# Mutating a nanobody against a GIY-YIG nuclease family protein

The target is a GIY-YIG nuclease family protein from Gemmatimonadota, possibly a single domain of it.

Target sequence: MNKRELVRAYKESARPMGIFRVHNTANGRSLVGRSVDLPSILNRMRTQLKFGGHPNRELQREWNALGPDVFAFEVLDTLTPPDDSPGYDPADDLRTLEAMWMERLEPFDERGYHKRPASP

Starting nanobody, numbered sequentially along the chain: QVQLVEYGGGSVQAGGYLRLSCVASGSSISDMILGWYRQAPGKERELVASITVDGRTNYADSVKGRFTISRDNAKNTVYLQMNSLKPEDTAVYYCAALSDGPPFGIYWGQGTQVTVSS

The predicted pose of the binder on its target:
């Protein structure tokens, strides 16, 4: 790997933000979320599950029952800030991106760990 | 920073019981997830029991029905009641606290030996 590739890899790893998934590959169920710091949130999710204290009780139960090897921790999408955008706040863009992935994956019930939104 | 110290280890015969306690100092444990891990010689450290901030518990299958984790936030202490002990429970037992941050991370105790003879 040359220096340009190493610098690019470093820059791409710094503060990557976007949409992540914890994916139970045994049954196809997903937990989807957004983060301004994807490596940190994935490490947090993994650590919480290993400790037995993840906030999503059904995910924790399946982790305990099936073991860690069937779970994948994935980046689904990344959000790159616009060029030269002082004061850029990614919150709205992250919410929009997350909504798109929630619509695509519909991670409810047998397809995931999210509670289906209450009916309008 | 939190410091964790385990108490109550020792030697017992199979079928016996022990109660471990872990006293925290330096910070309150009230917003931390607490747990007990164990490590037998030549084996990897494994989770035995954990308890969340709101009191939800998890147990390894090998100890379900025999061990009980509890927390007393006022005393900054977590407990492990170990009943019906088996030789397979022989290990160094470690108290652990998962801080939600900042910084996010696990604090470990020094460990206490539990030995169960047949």
């Amino acid at each position: 790997m040359n220096k340009r590739e190493l610098v690019r890899a470093y820059k791409e790893s710094a503060r990557p933000m976007g949409i992540f998934r914890v994916h139970n590959t045994a049954n196809g169920r997903s937990l989807v979320g957004r983060s301004v710091d994807l490596p940190s949130i994935l490490n947090r999710m993994r650590t919480q599950l290993k400790f037995g204290g993840h906030p999503n009780r059904e995910l924790q139960r399946e982790w305990n029952a099936l073991g860690p090897d069937v779970f994948a921790f994935e980046v689904l999408d990344t959000l790159t800030p616009p060029d030269d955008s002082p004061g850029y706040d990614p919150a709205d863009d992250l919410r929009t991106l997350e909504a798109m992935w929630m619509e695509r994956l519909e991670p409810f019930d047998e397809r995931g760990y999210h509670k289906r939104p209450a009916s309008p | 920073q939190v410091q964790l110290v385990e108490y109550g280890g020792g030697s017992v015969q199979a079928g016996g019981y022990l109660r471990l306690s872990c006293v925290a100092s330096g910070s309150s444990i009230s917003d931390m997830i607490l747990g007990w891990y164990r490590q037998a010689p030549g084996k990897e450290r494994e989770l035995v029991a954990s308890i969340t901030v709101d009191g939800r518990t998890n147990y390894a299958d090998s100890v379900k029905g025999r061990f009980t984790i509890s927390r007393d936030n006022a005393k900054n202490t977590v407990y492990l009641q170990m009943n019906s002990l088996k030789p397979e429970d022989t290990a160094v037992y470690y108290c652990a606290a998962l801080s939600d941050g900042p910084p996010f991370g696990i604090y470990w105790g020094q460990g206490t030996q539990v030995t169960v003879s047949s």

Every structure and binding effect described here is a computed prediction, and none has been measured.

## 1. S50F

Here S50F sharply lowers predicted binding. The binder's S50, in CDR2, lies against the target's F51 and hydrogen-bonds to its backbone. Phenylalanine cannot make that side-chain bond and needs much more room, a likely reason why the variant has no reliable modelled pose. The starting design remains the current lead.

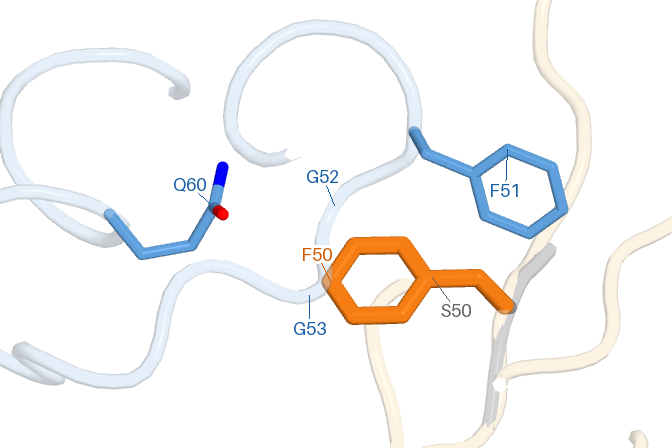
S50F overlaid on the earlier pose near target F51, G52 and G53, with the old side chain gray, the new one orange and target residues blue. Here and below, any dashes link polar atoms that lie close in one sampled model; the text goes by what most predictions agree on, which may be fewer bonds.

## 2. L98Y and I106R

Versus the current lead, the L98Y/I106R variant is predicted to be a far weaker binder. Both CDR3 residues originally touch the target's F51, with L98 also reaching Q48 and I106 reaching T47. A larger ring and a positive charge may suit this nonpolar contact poorly, but the variant's placement is uncertain and neither mutation can be blamed alone. Both are dropped.

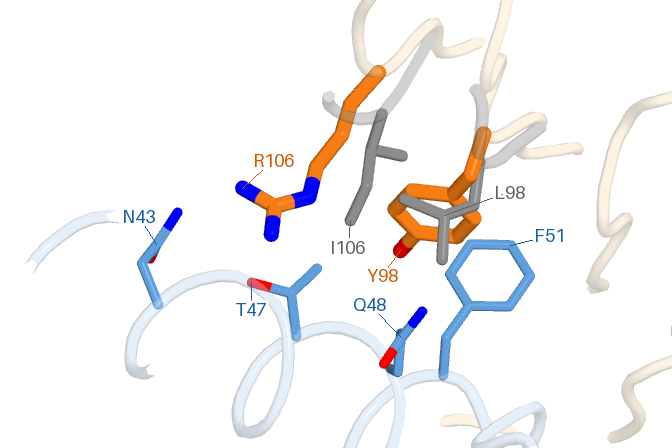
L98Y and I106R overlaid on the earlier pose near target T47, Q48 and F51.

## 3. S50W and R56D

The S50W/R56D form is expected to grip the target much less tightly. In CDR2, the binder's R56 hydrogen-bonds to the backbone of target H54 and lies against R57, another positive residue. Aspartate could relieve that repulsion, but any benefit may be hidden by tryptophan crowding the serine's place beside target F51. No dependable pose emerges, and the lead stands.

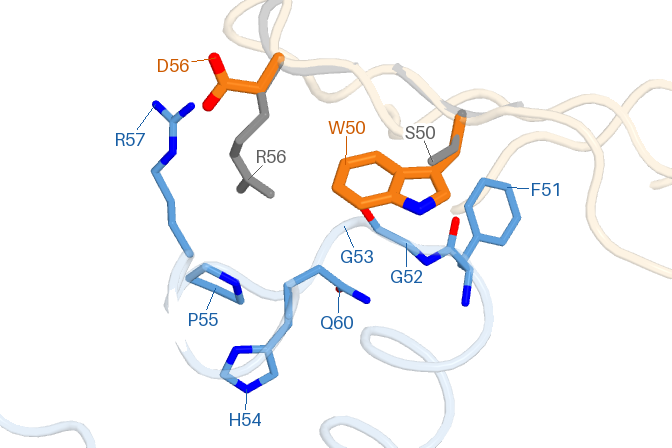
S50W and R56D overlaid on the earlier pose near target F51, H54 and R57.

## 4. L34K

The prediction for L34K is a steep fall in binding. The binder's L34, in CDR1, only grazes target F51, so lost contact explains little. This position usually points into an antibody domain's core, where lysine's charge could disturb the fold. The variant cannot be placed with confidence, and leucine stays.

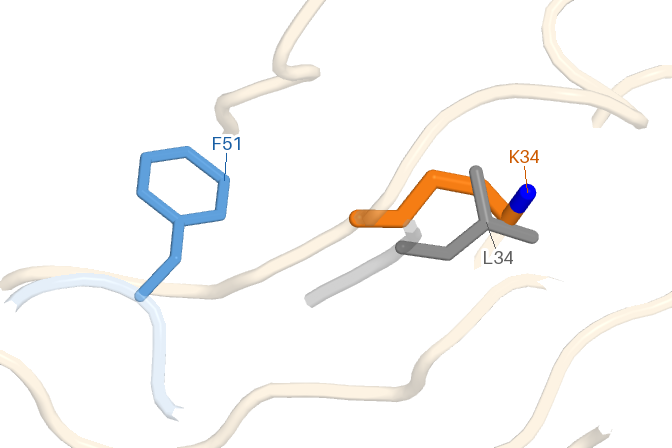
L34K shown with target F51.

## 5. F104Y

All told, the F104Y variant is predicted to bind much more weakly. The binder's F104, in CDR3, rests on the helical target residues R44 and T47. Tyrosine adds only a hydroxyl, which might lack room or a hydrogen-bond partner, but without a trustworthy pose the size of the loss is unexplained. The lead keeps F104.

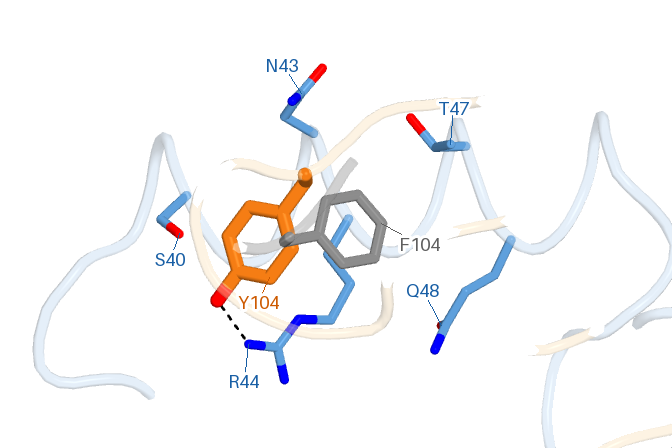
F104Y beside target N43, R44, T47 and Q48.

## 6. T52Q

T52Q probably leaves the binder holding the target far less tightly, according to the prediction. The binder's T52, in CDR2, just brushes G53 in a target loop. Glutamine is longer and lacks threonine's branching near the backbone, so it may fit or support CDR2 less well. Its own contacts are uncertain, and it is discarded.

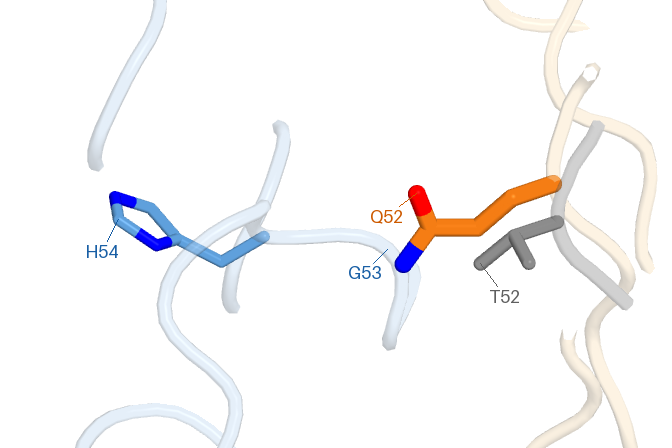
T52Q beside target G53 and H54.

## 7. S50M

Here S50M greatly lowers predicted binding, and no convincing pose is found. Methionine is flexible, yet it fares as poorly as phenylalanine at this binder position. Every replacement so far is larger than serine and lacks its hydroxyl, suggesting that small size, the bond to the backbone of target F51, or both matter. S50 stays.

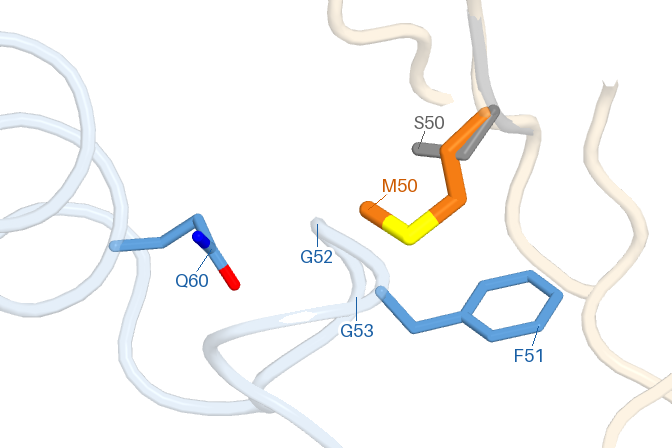
S50M overlaid on the earlier pose near target F51, G52 and G53.

## 8. R56W

Versus the current lead, the R56W variant is predicted to be the stronger binder. The binder gives up its hydrogen bond to the backbone of target H54, but also removes a positive charge from beside R57. Tryptophan keeps contact with R57 and extends to the target's Q60 and R61. A broad aromatic ring can lie favorably against arginine, so better packing and less repulsion may both contribute. This variant becomes the current lead.

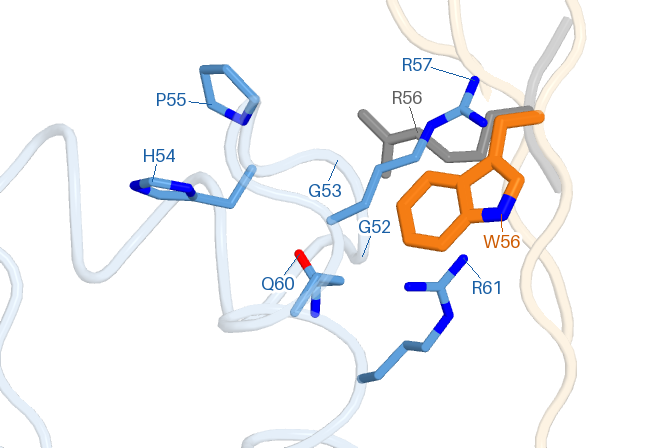
R56W among target H54, R57, Q60 and R61.

## 9. D54F and N58D

The D54F/N58D form is modelled as gripping the target much less tightly. In the lead's CDR2, D54 forms a salt bridge with target R57, while N58 hydrogen-bonds to N64 and the backbone of G52. Phenylalanine removes the charge pairing, and aspartate lacks asparagine's side-chain hydrogen-bond donor. Either could matter, and no reliable pose is available to tell them apart. Neither is kept.

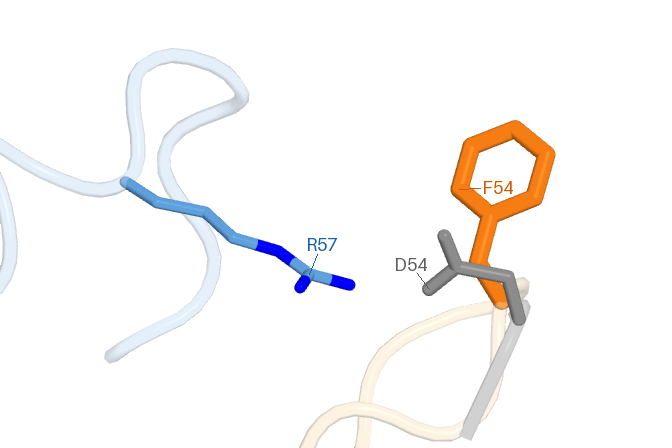
D54F overlaid on the earlier pose near target R57.

## 10. I33L and T52H

For I33L with T52H, predicted binding drops substantially. At binder position 33, in CDR1, leucine touches target F51 and G53 just as isoleucine does. H52 still only skims G53, and now P55 too. These similar contacts do not explain the loss, although both variants with a larger residue at 52 have now fared poorly. The lead is unchanged.

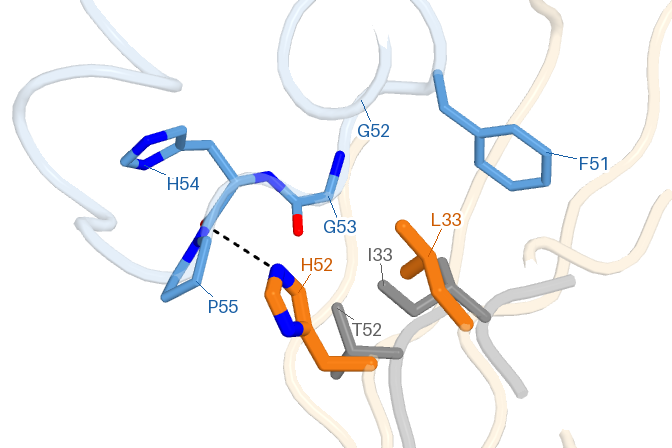
I33L and T52H near target F51, G53 and P55.

## 11. N58L

All told, the N58L variant is expected to bind more weakly. Leucine touches target Q60 but loses the hydrogen bonds to G52 and N64. Other binder residues are affected too: W56 loses Q60, and S50 loses both its packing and its hydrogen bond with target F51. The framework's Y37 gains a bond to the F51 backbone, apparently too little to compensate. N58 seems to help position its neighbors, and it stays.

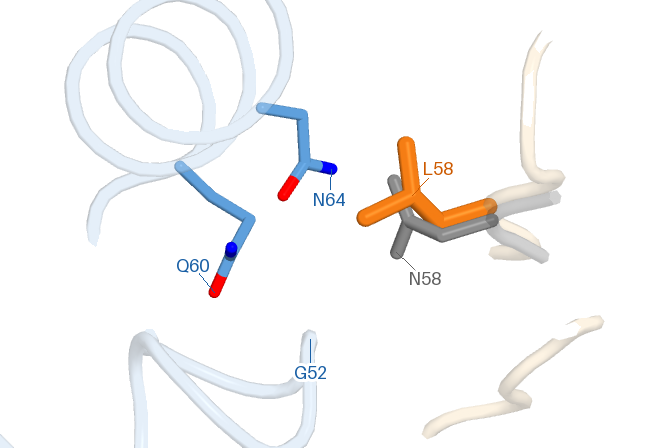
N58L near target G52, Q60 and N64.

## 12. L34Y and L98I

Together, L34Y and L98I are predicted to leave the binder holding on far less tightly. Tyrosine adds bulk at a probably inward-facing binder position, while isoleucine reshapes the side chain that lies against target Q48 and F51. The pose is unresolved, so this does not show whether L98I alone would be tolerated. Both are dropped.

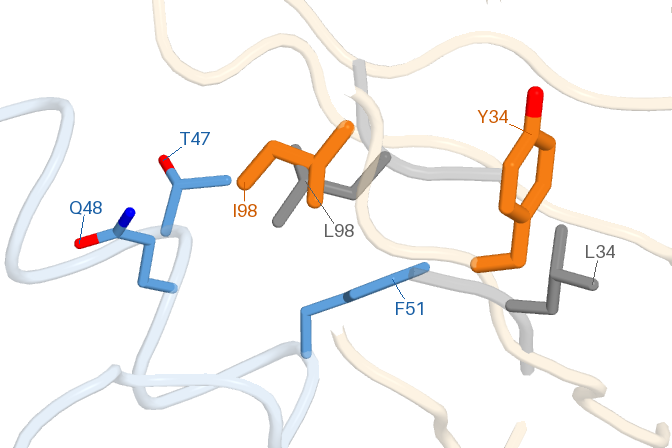
L34Y and L98I near target T47, Q48 and F51.

## 13. I33V and D100E

Here I33V with D100E raises predicted binding. The binder's smaller V33 preserves the contacts with target F51 and G53. In CDR3, E100 keeps aspartate's salt bridge and backbone hydrogen bond with target R44, and adds a hydrogen bond to Q48. Glutamate's extra reach is a plausible source of the gain, though neither mutation is tested alone. Both join R56W in the current lead.

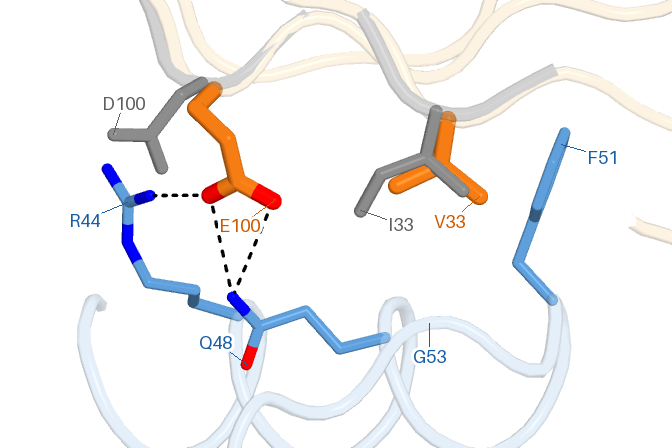
I33V and D100E with target R44, Q48, F51 and G53.

## 14. V33Y

Versus the current lead, the V33Y variant is predicted to be a much weaker binder. The binder's compact V33 sits against target F51 and G53, and glycine lets a partner approach the backbone closely. Tyrosine may be too large for that space, though its placement is uncertain. Valine remains.

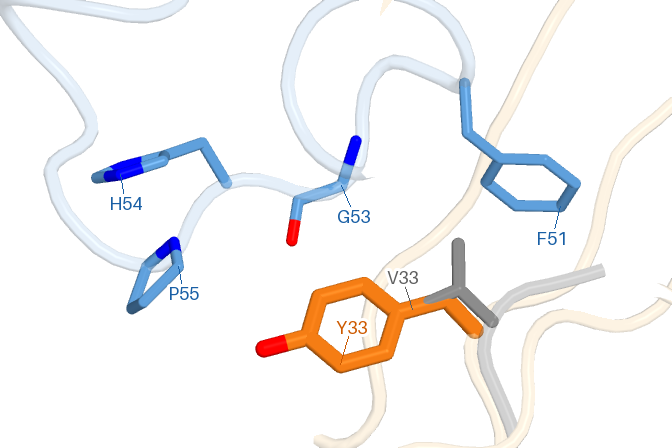
V33Y near target F51, G53, H54 and P55.

## 15. E100M

The E100M form is expected to grip the target less tightly. Methionine retains the backbone hydrogen bond to target R44 and lies against R44 and Q48. However, the salt bridge and the Q48 hydrogen bond disappear, and the binder's F104 loses a contact it makes with Q48 in the lead. Similar length apparently cannot replace the carboxylate, so E100 stays.

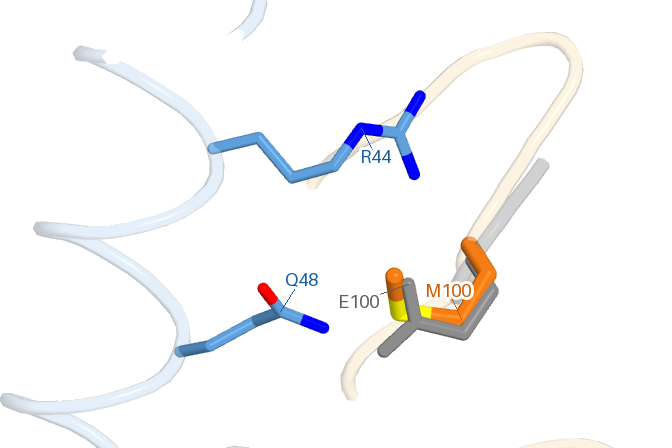
E100M beside target R44 and Q48.

## 16. V33I and L98D

With V33I and L98D, the computed effect on binding is a large decrease. Isoleucine restores a residue that earlier leads accommodated, so suspicion falls mainly on binder position 98. Aspartate there would put a charge where leucine covers target Q48 and F51. That remains an inference, with two mutations and no dependable pose. The lead stands.

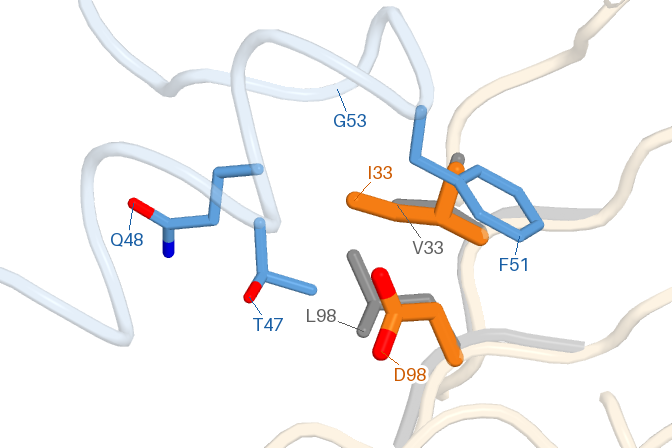
V33I and L98D overlaid on the earlier pose near target Q48, F51 and G53.

## 17. D54T

All told, the D54T variant is predicted to bind more weakly. The binder's threonine still hydrogen-bonds to target R57, but the salt bridge is gone. With round 9, this suggests that R57 prefers a negatively charged partner here. D54 is retained.

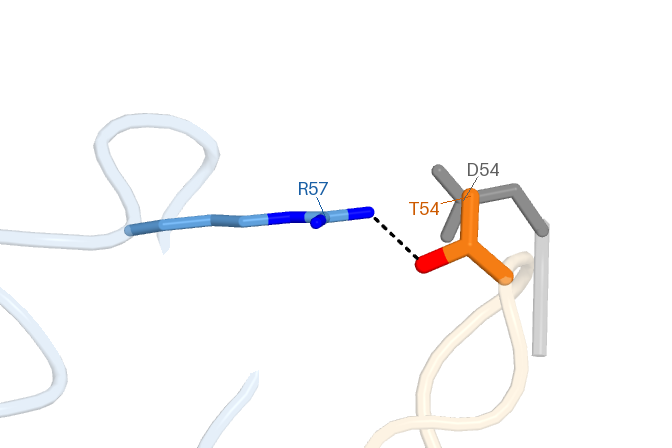
D54T beside target R57.

## 18. N58R and F104M

N58R with F104M probably leaves the binder far less tightly attached, as modelled. Arginine is much longer than the asparagine linking the binder to target G52 and N64, and methionine removes the flat ring resting on R44, T47 and Q48. The variant has no credible pose, and the two effects cannot be separated. Neither is carried forward.

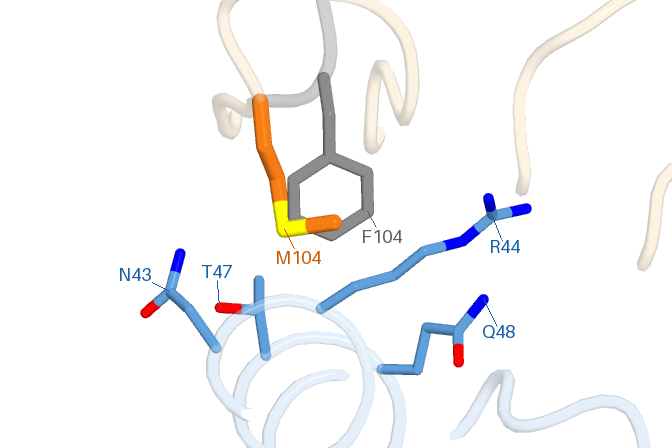
F104M near target R44, T47 and Q48.

## 19. G35R and A97Y

Here G35R with A97Y sharply lowers predicted binding. The binder's G35 in CDR1 and A97 in CDR3 are tiny and make only glancing contact with target F51. Large replacements could fill the space F51 occupies or distort the nanobody, but the pose is too uncertain to say. The lead is unchanged.

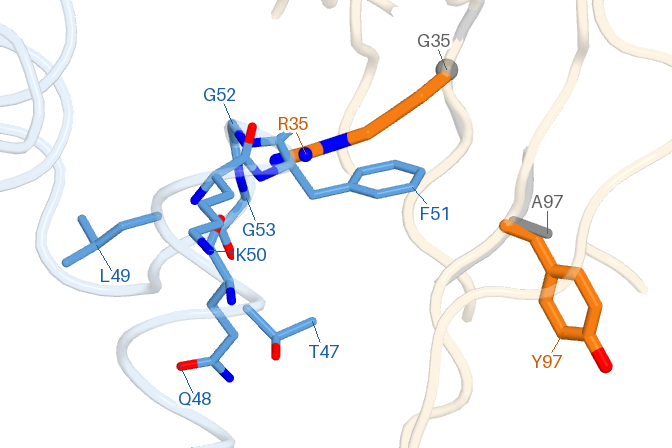
G35R and A97Y overlaid on the earlier pose near target K50, F51 and G52.

## The resulting design

The best design is the lead from round 13, carrying I33V, R56W and D100E. Its predicted binding is far better than that of the start, and its modelled interface is moderately confident.

Final sequence: QVQLVEYGGGSVQAGGYLRLSCVASGSSISDMVLGWYRQAPGKERELVASITVDGWTNYADSVKGRFTISRDNAKNTVYLQMNSLKPEDTAVYYCAALSEGPPFGIYWGQGTQVTVSS

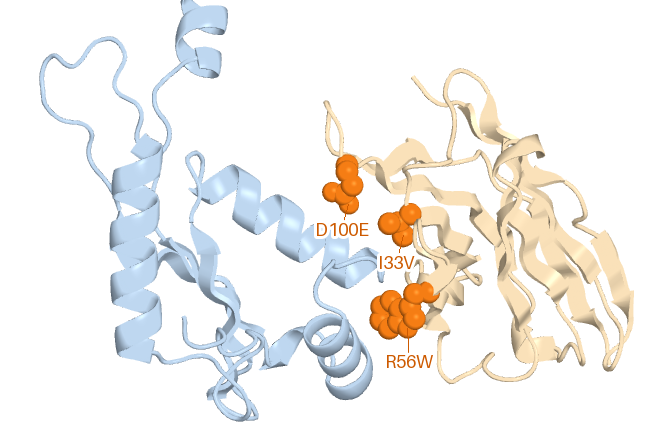
The whole final complex, with the target pale blue, the binder pale orange and side chains that differ from the start as orange spheres.

## What this target wants from a binder

The predictions favor a snug, mostly nonpolar pocket around target F51. The binder builds it from V33, S50, A96, L98 and I106, with Y37 and L47 from the framework. Position 50 is best left as a small serine that can hydrogen-bond to the F51 backbone.

Around that pocket, the predictions favor pairing each of two target arginines with an acid and an aromatic ring. R44 takes E100 and F104, both of which also reach Q48, while R57 takes D54 and W56. Between these partners and the pocket, N58 supplies hydrogen bonds to target G52 and N64.

The predictions argue against bulky rings at binder positions 33 and 50, removing the acids at 54 and 100, arginine at 56, and a nonpolar residue at 58. Even lightly touching L34 and T52, or a single hydroxyl added to F104, prove sensitive. Added bulk or charge at 35, 97, 98 and 106 also looks unfavorable, though that evidence comes only from paired mutations with uncertain poses.